A binder for this site on the phage head-tail adapter protein from Burkholderiaceae has to satisfy two kinds of chemistry at once. Nonpolar side chains on a target helix lie beside strands and loops that carry acidic groups. Covering the former releases water favorably, whereas burying the latter is costly unless they find polar partners. The structures here are computed, and every shift in binding is a prediction, not a measurement.

Target sequence: MFDPSVIWAAIAAVGMLKTAQVDGVADPVQIGFETPDLLELGAQVTVAEYQMEYRAQDLPDLARGSELAIDGSRYRVRRPPRRKGDGYFMIADLEEIK

Starting minibinder, 67 residues: QSIEEQARRLESRRIRRFFFLVLRLKRIYEESPGDESAEVLEAKRKWRKVAPVYPELIEYIRAIVNQ

Computed backbone of the complex, before any changes:
């Protein structure tokens, strides 16, 4: 019934999304990009991981090992992407590659 | 349960953050008539851009959280 595409477009319009160039996908995709926060990590030493939230319909074939570029840096999907509980969005854990 | 409490339960980080941004923009728009500071003018511009989706956003949050 509800189509979150209008909401996602509004999120993009206020500058909350970034553009990803995904290898094998012709068109750039708008995604939510997350980086580790030092304050969220506190004094603990952890492995820093990047994440990408995206609409499932935009990247239906994204899988572990998929490569992409965001803001001039390259990333690889670390694990099979996970579906969020609402069914419209996916989370991909990313590792930065050189 | 208030819409704010429902929004905090969303699993989508982007939509959750967007909802609270929209609330802040709405508040600035409603509480700053005549304020022409650059910060307030930009907030009002953003509000006008996103205001049309606010009812849709409310419906989405309630539909997802109360399933």
């Amino acid at each position: 019934m509800f189509d979150p595409s209008v909401i996602w477009a509004a999120i993009a319009a206020v500058g909350m999304l970034k553009t990803a160039q995904v290898d094998g996908v012709a068109d750039p995709v708008q995604i939510g990009f997350e980086t580790p926060d030092l304050l969220e990590l506190g004094a603990q030493v952890t492995v820093a991981e990047y994440q990408m939230e995206y609409r499932a319909q935009d990247l239906p074939d994204l899988a572990r090992g998929s490569e992409l570029a965001i803001d001039g840096s390259r990333y690889r999907v670390r694990r099979p992407p996970r579906r969020k509980g609402d069914g419209y969005f996916m989370i991909a854990d990313l590792e930065e590659i050189k | 349960q208030s819409i704010e409490e429902q929004a905090r339960r969303l699993e989508s980080r982007r939509i959750r953050r967007f909802f609270f941004l929209v609330l802040r923009l709405k508040r600035i728009y409603e509480e700053s008539p005549g304020d022409e500071s650059a910060e307030v003018l930009e907030a009002k511009r953003k509000w006008r851009k996103v205001a049309p989706v606010y009812p849709e956003l409310i419906e989405y949050i309630r539909a997802i959280v109360n399933q």

The binder meets the target mainly through its second and third helices and the loop before the second. Each trial mutates the incumbent, the best design so far.

## Trial 1: position 60

The mutation is tyrosine 60 to lysine, in the binder's third helix. Tyr60 rests against the target's Phe2, Pro4 and Ile7 and hydrogen-bonds to its Asp86. The variant ranks worse and is set aside. It cannot be placed on the target with confidence, so its contacts are unknown. Lysine could in principle pair with an aspartate, but probably cannot replace the ring's broad nonpolar face.

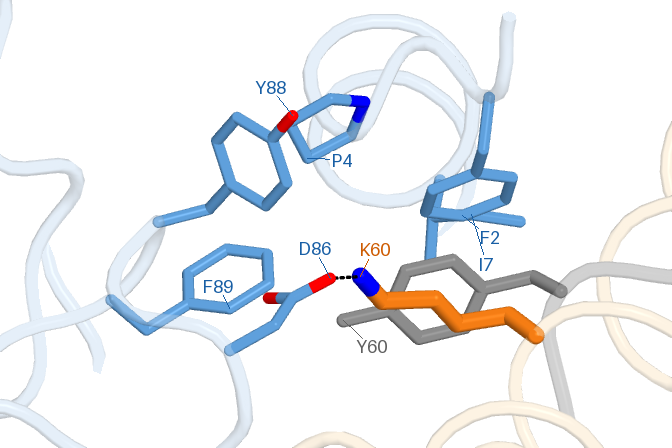
Tyrosine 60 to lysine, with the old side chain gray, the new one orange, and target residues, including Phe2, Pro4, Ile7 and Asp86, blue. Throughout, dashed lines are the polar contacts of just the one model drawn; only those that persist from model to model count as bonds in the text.

## Trial 2: position 14

In the second helix, the trial changes arginine 14 to tryptophan. The arginine lies against the target's Trp8, Leu17, Gly32 and Glu53, forms a salt bridge with Glu34, and hydrogen-bonds to the Met16 backbone and, through its own backbone, to Glu53. The modelled interaction gets stronger, and the variant becomes the incumbent. Trp14 contacts the target's Trp8, Met16, Gly32, Phe33 and Glu53. Burying a large, rigid ring here apparently outweighs the lost polar bonds.

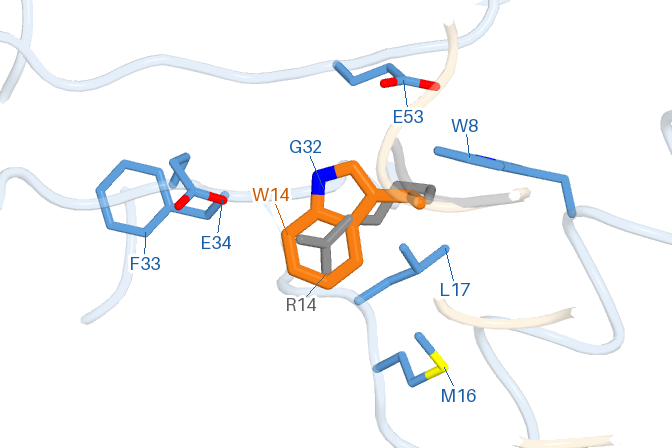
Arginine 14 to tryptophan, among target residues including Trp8, Met16, Phe33 and Glu34.

## Trial 3: positions 13 and 59

Arginine 13 to tyrosine is paired with glutamate 59 to valine. Arg13 hydrogen-bonds to the target's Gln51 and, by its backbone, to Glu53, while Glu59 touches the target's Phe2. The pair is predicted to bind far more weakly and is dropped. Tyr13 keeps only the backbone bond, and Val59 still meets Phe2. Removing a positive charge near the target's glutamates is a plausible cause, although neither mutation is tested alone.

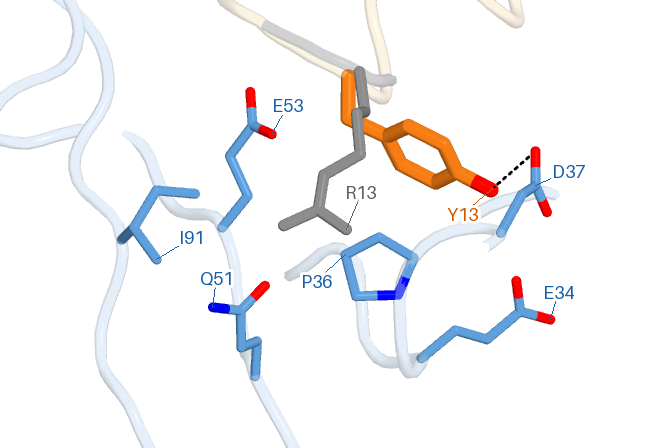
Arginine 13 to tyrosine, near the target's Glu34, Gln51 and Glu53.

## Trial 4: positions 15 and 63

This trial combines isoleucine 15 to valine with alanine 63 to valine. Ile15 sits against the target's Ile7 and Phe89, whereas Ala63 has no consistent partner there. The variant ranks better, and both mutations are carried forward. Val15 keeps the same neighbors, Val63 makes no lasting contact, and the binder's Arg9 gains a backbone hydrogen bond with the target's Asp86. The smaller residue at 15 may let the binder settle differently, but the credit cannot be divided.

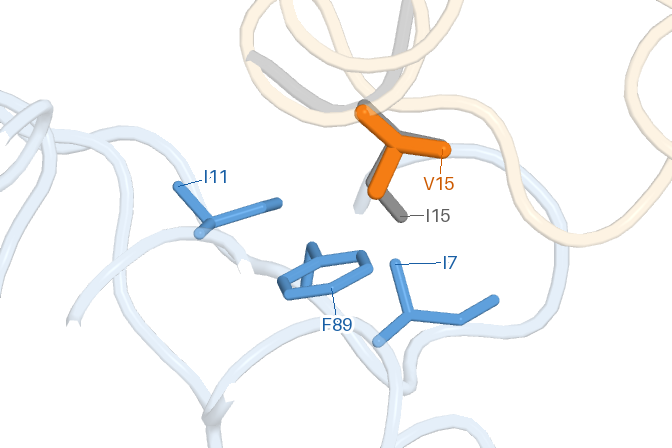
Isoleucine 15 to valine, beside the target's Ile7, Ile11 and Phe89.

## Trial 5: position 46

Lysine 46 to leucine alters a third-helix residue that leans on the target's Val14. Predicted binding is essentially unchanged, so the incumbent stays. Leu46 touches the same valine, suggesting that the hydrocarbon stem of lysine already supplies what this contact needs.

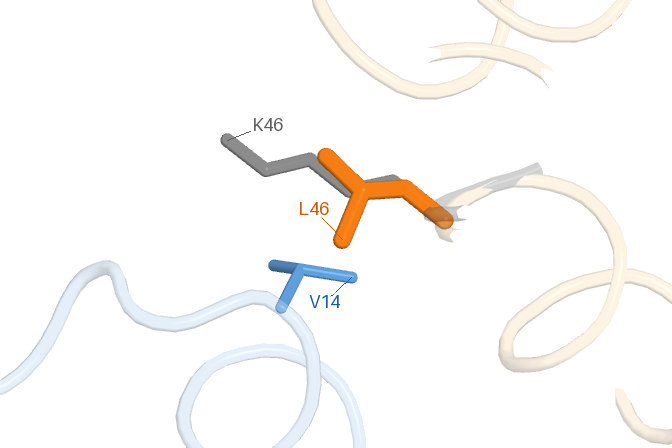
Lysine 46 to leucine, next to the target's Val14.

## Trial 6: positions 17 and 56

The mutations are arginine 17 to proline and glutamate 56 to arginine. Arg17 forms a salt bridge with the target's Glu34, and Glu56 has no regular contact. The modelled interaction gets much weaker, and neither is kept. Pro17 meets the target's Met16 and Arg56 its Val6, but the salt bridge is gone. Proline, lacking an amide hydrogen, may also disturb the second helix, though a cost from Arg56 cannot be excluded.

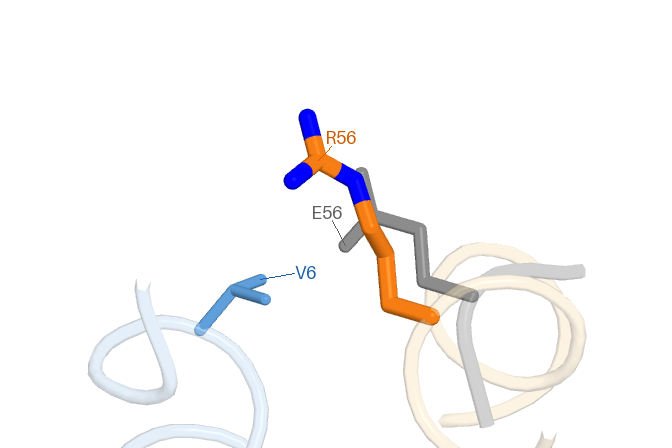
Glutamate 56 to arginine by the target's Val6, with the old binder overlaid on the new pose.

## Trial 7: position 19

Phenylalanine 19 to isoleucine replaces a second-helix ring that touches the target's Ile7. This variant is predicted to bind worse and is discarded. Ile19 no longer reaches the target reliably, and several contacts elsewhere disappear, including a hydrogen bond from the binder's Tyr60 to the target's Phe2 backbone. The ring may both cover Ile7 and brace the binder's helices.

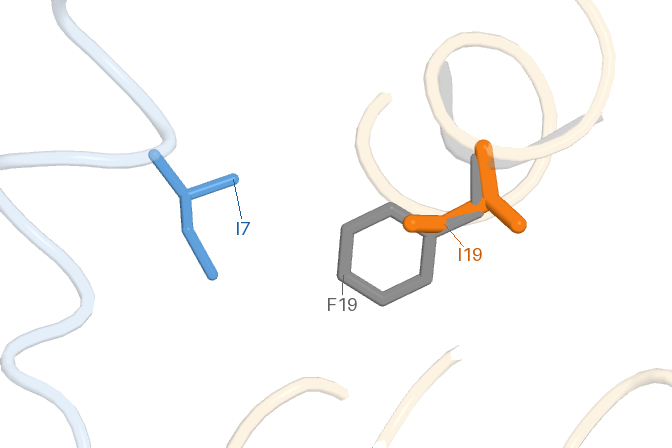
Phenylalanine 19 to isoleucine, with the target's Ile7.

## Trial 8: position 9

In the first helix, the mutation is arginine 9 to tyrosine. Arg9 lies against the target's Asp86, and their backbones share a hydrogen bond. The variant ranks about level with the incumbent, which remains. Tyr9 has no persistent contact, and the binder's Leu10 leaves the target's Pro4, Tyr88 and Phe89. These contacts seem either dispensable or offset by new ones along the third helix.

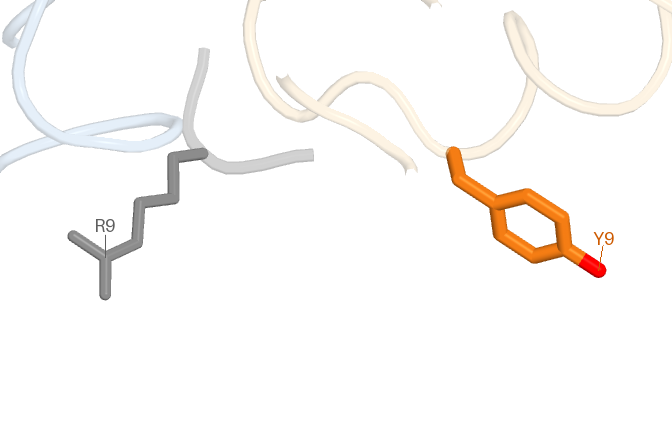
Arginine 9 to tyrosine, with the old binder overlaid on the new pose and no target residue near enough to draw.

## Trial 9: position 46

Lysine 46 to tryptophan returns to the residue beside the target's Val14. Binding is predicted to weaken, and the lysine is retained. Trp46 touches both Ala13 and Val14 of the target, while contacts shift around binder residues 9 to 11. Since leucine is tolerated, the bulk of the ring is a likelier problem than the lost charge, though the contacts alone do not explain the result.

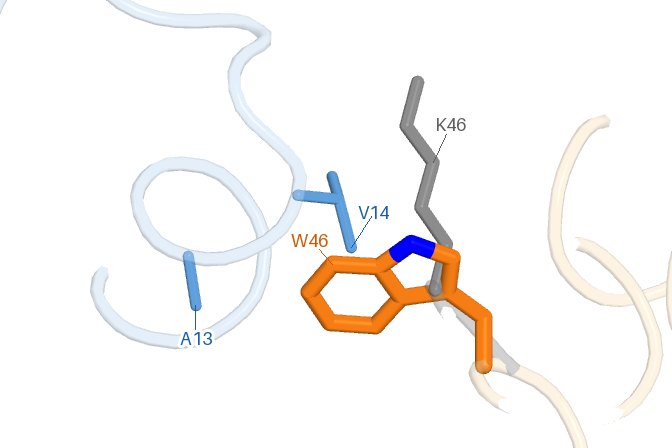
Lysine 46 to tryptophan, beside the target's Ala13 and Val14.

## Trial 10: position 49

The trial changes lysine 49 to isoleucine. Lys49 contacts the target's Ala13 and hydrogen-bonds to its backbone. The modelled interaction holds about steady, leaving the incumbent in place. Ile49 loses the bond but touches the target's Ala13 and Val14, probably an even exchange of polar for nonpolar contact.

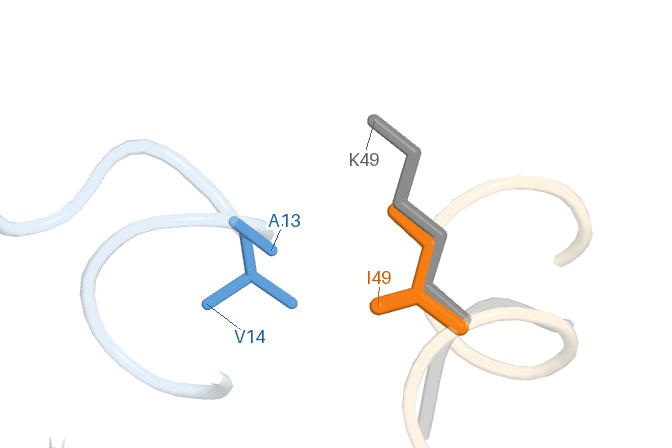
Lysine 49 to isoleucine, with the target's Ala13 and Val14.

## Trial 11: positions 49 and 57

Lysine 49 to arginine comes with leucine 57 to isoleucine. The old residues meet the target's Ala13 and Ile7, respectively. The ranking scarcely moves, and neither mutation is adopted. Arg49 preserves the hydrogen bond to the Ala13 backbone, and Ile57 reaches the target's Phe2 as well as Ile7. Each retains the chemistry of its predecessor, which may explain the similar result.

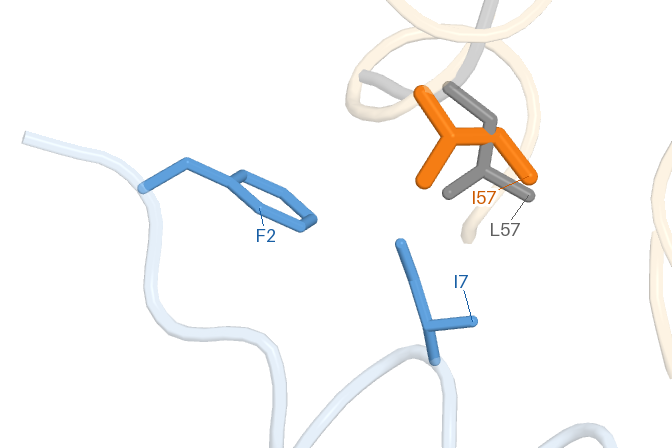
Leucine 57 to isoleucine, near the target's Phe2 and Ile7.

## Trial 12: position 17

Arginine 17 to asparagine changes only the residue that pairs with the target's Glu34. The variant ranks far worse and is rejected. Asn17 merely grazes the target's Met16 and, being short and neutral, cannot form the salt bridge. A large loss thus occurs without proline, which points to the charge pair, although asparagine also favors helices less than arginine does.

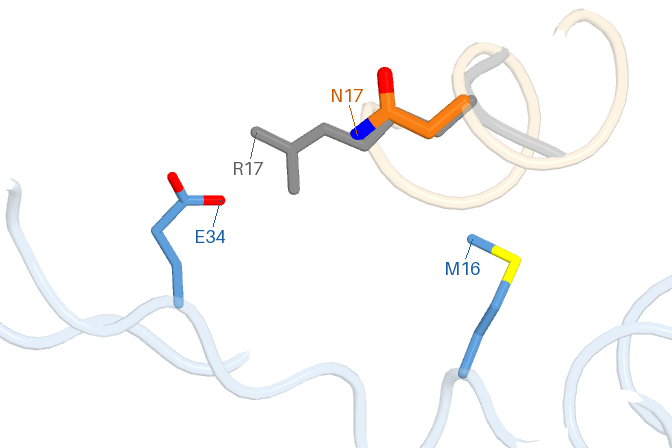
Arginine 17 to asparagine, with the target's Met16 and Glu34.

## Trial 13: positions 9 and 12

Arginine 9 to threonine accompanies serine 12 to tyrosine. Arg9 contacts the target's Asp86, while Ser12, in the binder's loop, hydrogen-bonds to the target's Glu53 and touches its Phe89. The combination is predicted to bind worse and is not kept. Thr9 has no stable contact. Tyr12 hydrogen-bonds to the target's backbone at Lys84, Asp86 and Gly87, but gives up Glu53. Because position 9 accepts another residue in trial 8, suspicion falls on Tyr12, whose new bonds may not repay that loss; threonine could still contribute.

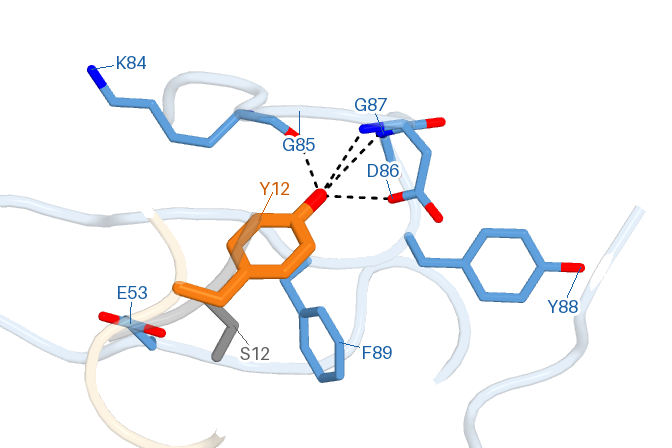
Serine 12 to tyrosine, among target residues including Glu53, Lys84, Asp86 and Phe89.

## Trial 14: position 21

Leucine 21 to phenylalanine enlarges a second-helix residue lying against the target's Met16. Predicted affinity stays much the same, and the leucine remains. Phe21 touches the target's Val14 instead, and the binder's Lys46 gains a hydrogen bond to that valine's backbone. One nonpolar contact seems to stand in for another.

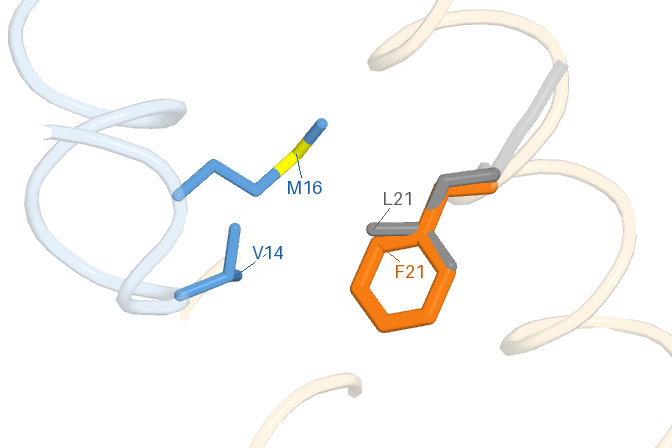
Leucine 21 to phenylalanine, by the target's Val14 and Met16.

## Trial 15: positions 11 and 15

The mutations are glutamate 11 to aspartate and valine 15 to leucine. Glu11 forms a salt bridge with the target's Lys84 and hydrogen-bonds to its Gly85 backbone; Val15 touches its Ile7 and Phe89. The modelled interaction gets weaker, so the incumbent stands. Asp11 keeps the hydrogen bond but loses the salt bridge, and Leu15 exchanges Ile7 for the target's Trp8 and Ile11. Either the shorter acid or the larger nonpolar side chain could be responsible.

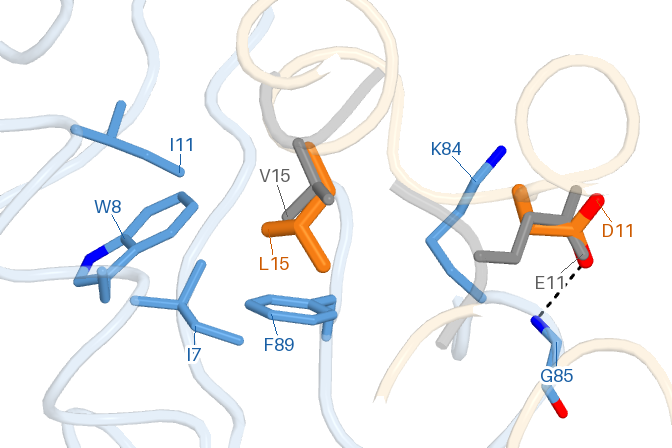
Valine 15 to leucine and glutamate 11 to aspartate, with target residues including Ile7, Trp8, Lys84 and Phe89.

## Trial 16: position 54

Tyrosine 54 to isoleucine alters a third-helix residue with no sustained target contact. The variant is predicted to bind more tightly and becomes the incumbent. Ile54 has no such contact either, but the binder's Leu21, Val53 and Glu56 now meet the target's Val14, Ala10 and Ile7, respectively, while Arg9 parts from the target's Asp86. The effect appears indirect, perhaps arising from how the binder's helices fit together.

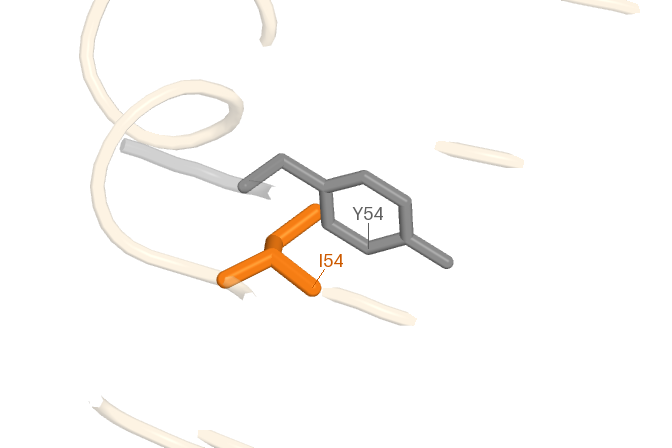
Tyrosine 54 to isoleucine, with no target residue close enough to show.

## Trial 17: position 17

Arginine 17 to asparagine is now applied to the new incumbent, in which Arg17 still pairs with the target's Glu34. The result is far weaker predicted binding, and arginine is retained. Asn17 again only brushes the target's Met16. With no other contact changes apparent, the missing salt bridge is the likeliest explanation.

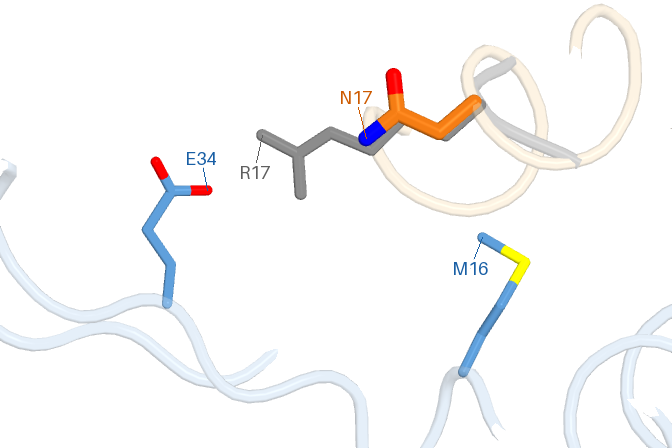
Arginine 17 to asparagine, near the target's Met16 and Glu34.

## What the site favors

The best design is the variant from trial 16, which ranks far better than the start. It carries arginine 14 to tryptophan, isoleucine 15 to valine, tyrosine 54 to isoleucine and alanine 63 to valine, and its interface is predicted with confidence.

Final sequence: QSIEEQARRLESRWVRRFFFLVLRLKRIYEESPGDESAEVLEAKRKWRKVAPVIPELIEYIRVIVNQ

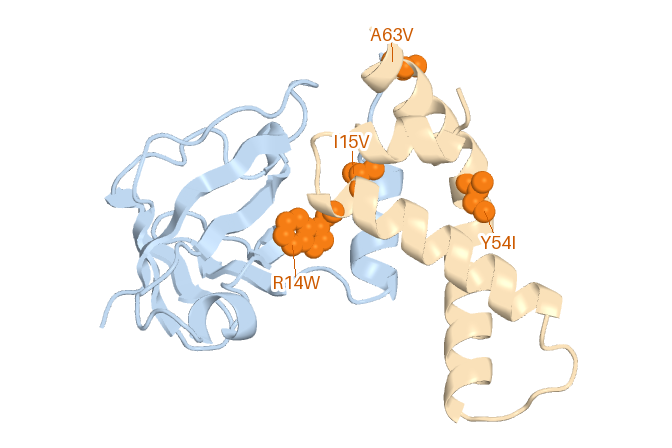
The final complex, with the target pale blue, the binder pale orange, and side chains that differ from the start as orange spheres.

The predictions favor a nonpolar core on the binder's second helix: tryptophan at 14 against the target's Trp8 and Phe33, a compact residue such as valine at 15, and phenylalanine at 19. The binder's Phe18, never varied, spans the target's helix. On the third helix, Tyr60 suits a spot that offers both nonpolar surface and a hydrogen bond to the target's Asp86, and isoleucine is preferred to tyrosine at 54, away from direct contact.

Around this core, the clearest preference is for a long, positive side chain at 17 to pair with the target's Glu34. The binder's Glu11, Ser12 and Arg13 also seem worth keeping, though that evidence comes from paired mutations. Binder positions 9, 21, 46, 49 and 57 accept some substitution without predicted gain. The models disfavor removing the rings at 19 and 60, neutralizing position 17, or placing tryptophan at 46, and they do not reward extra contacts for their own sake.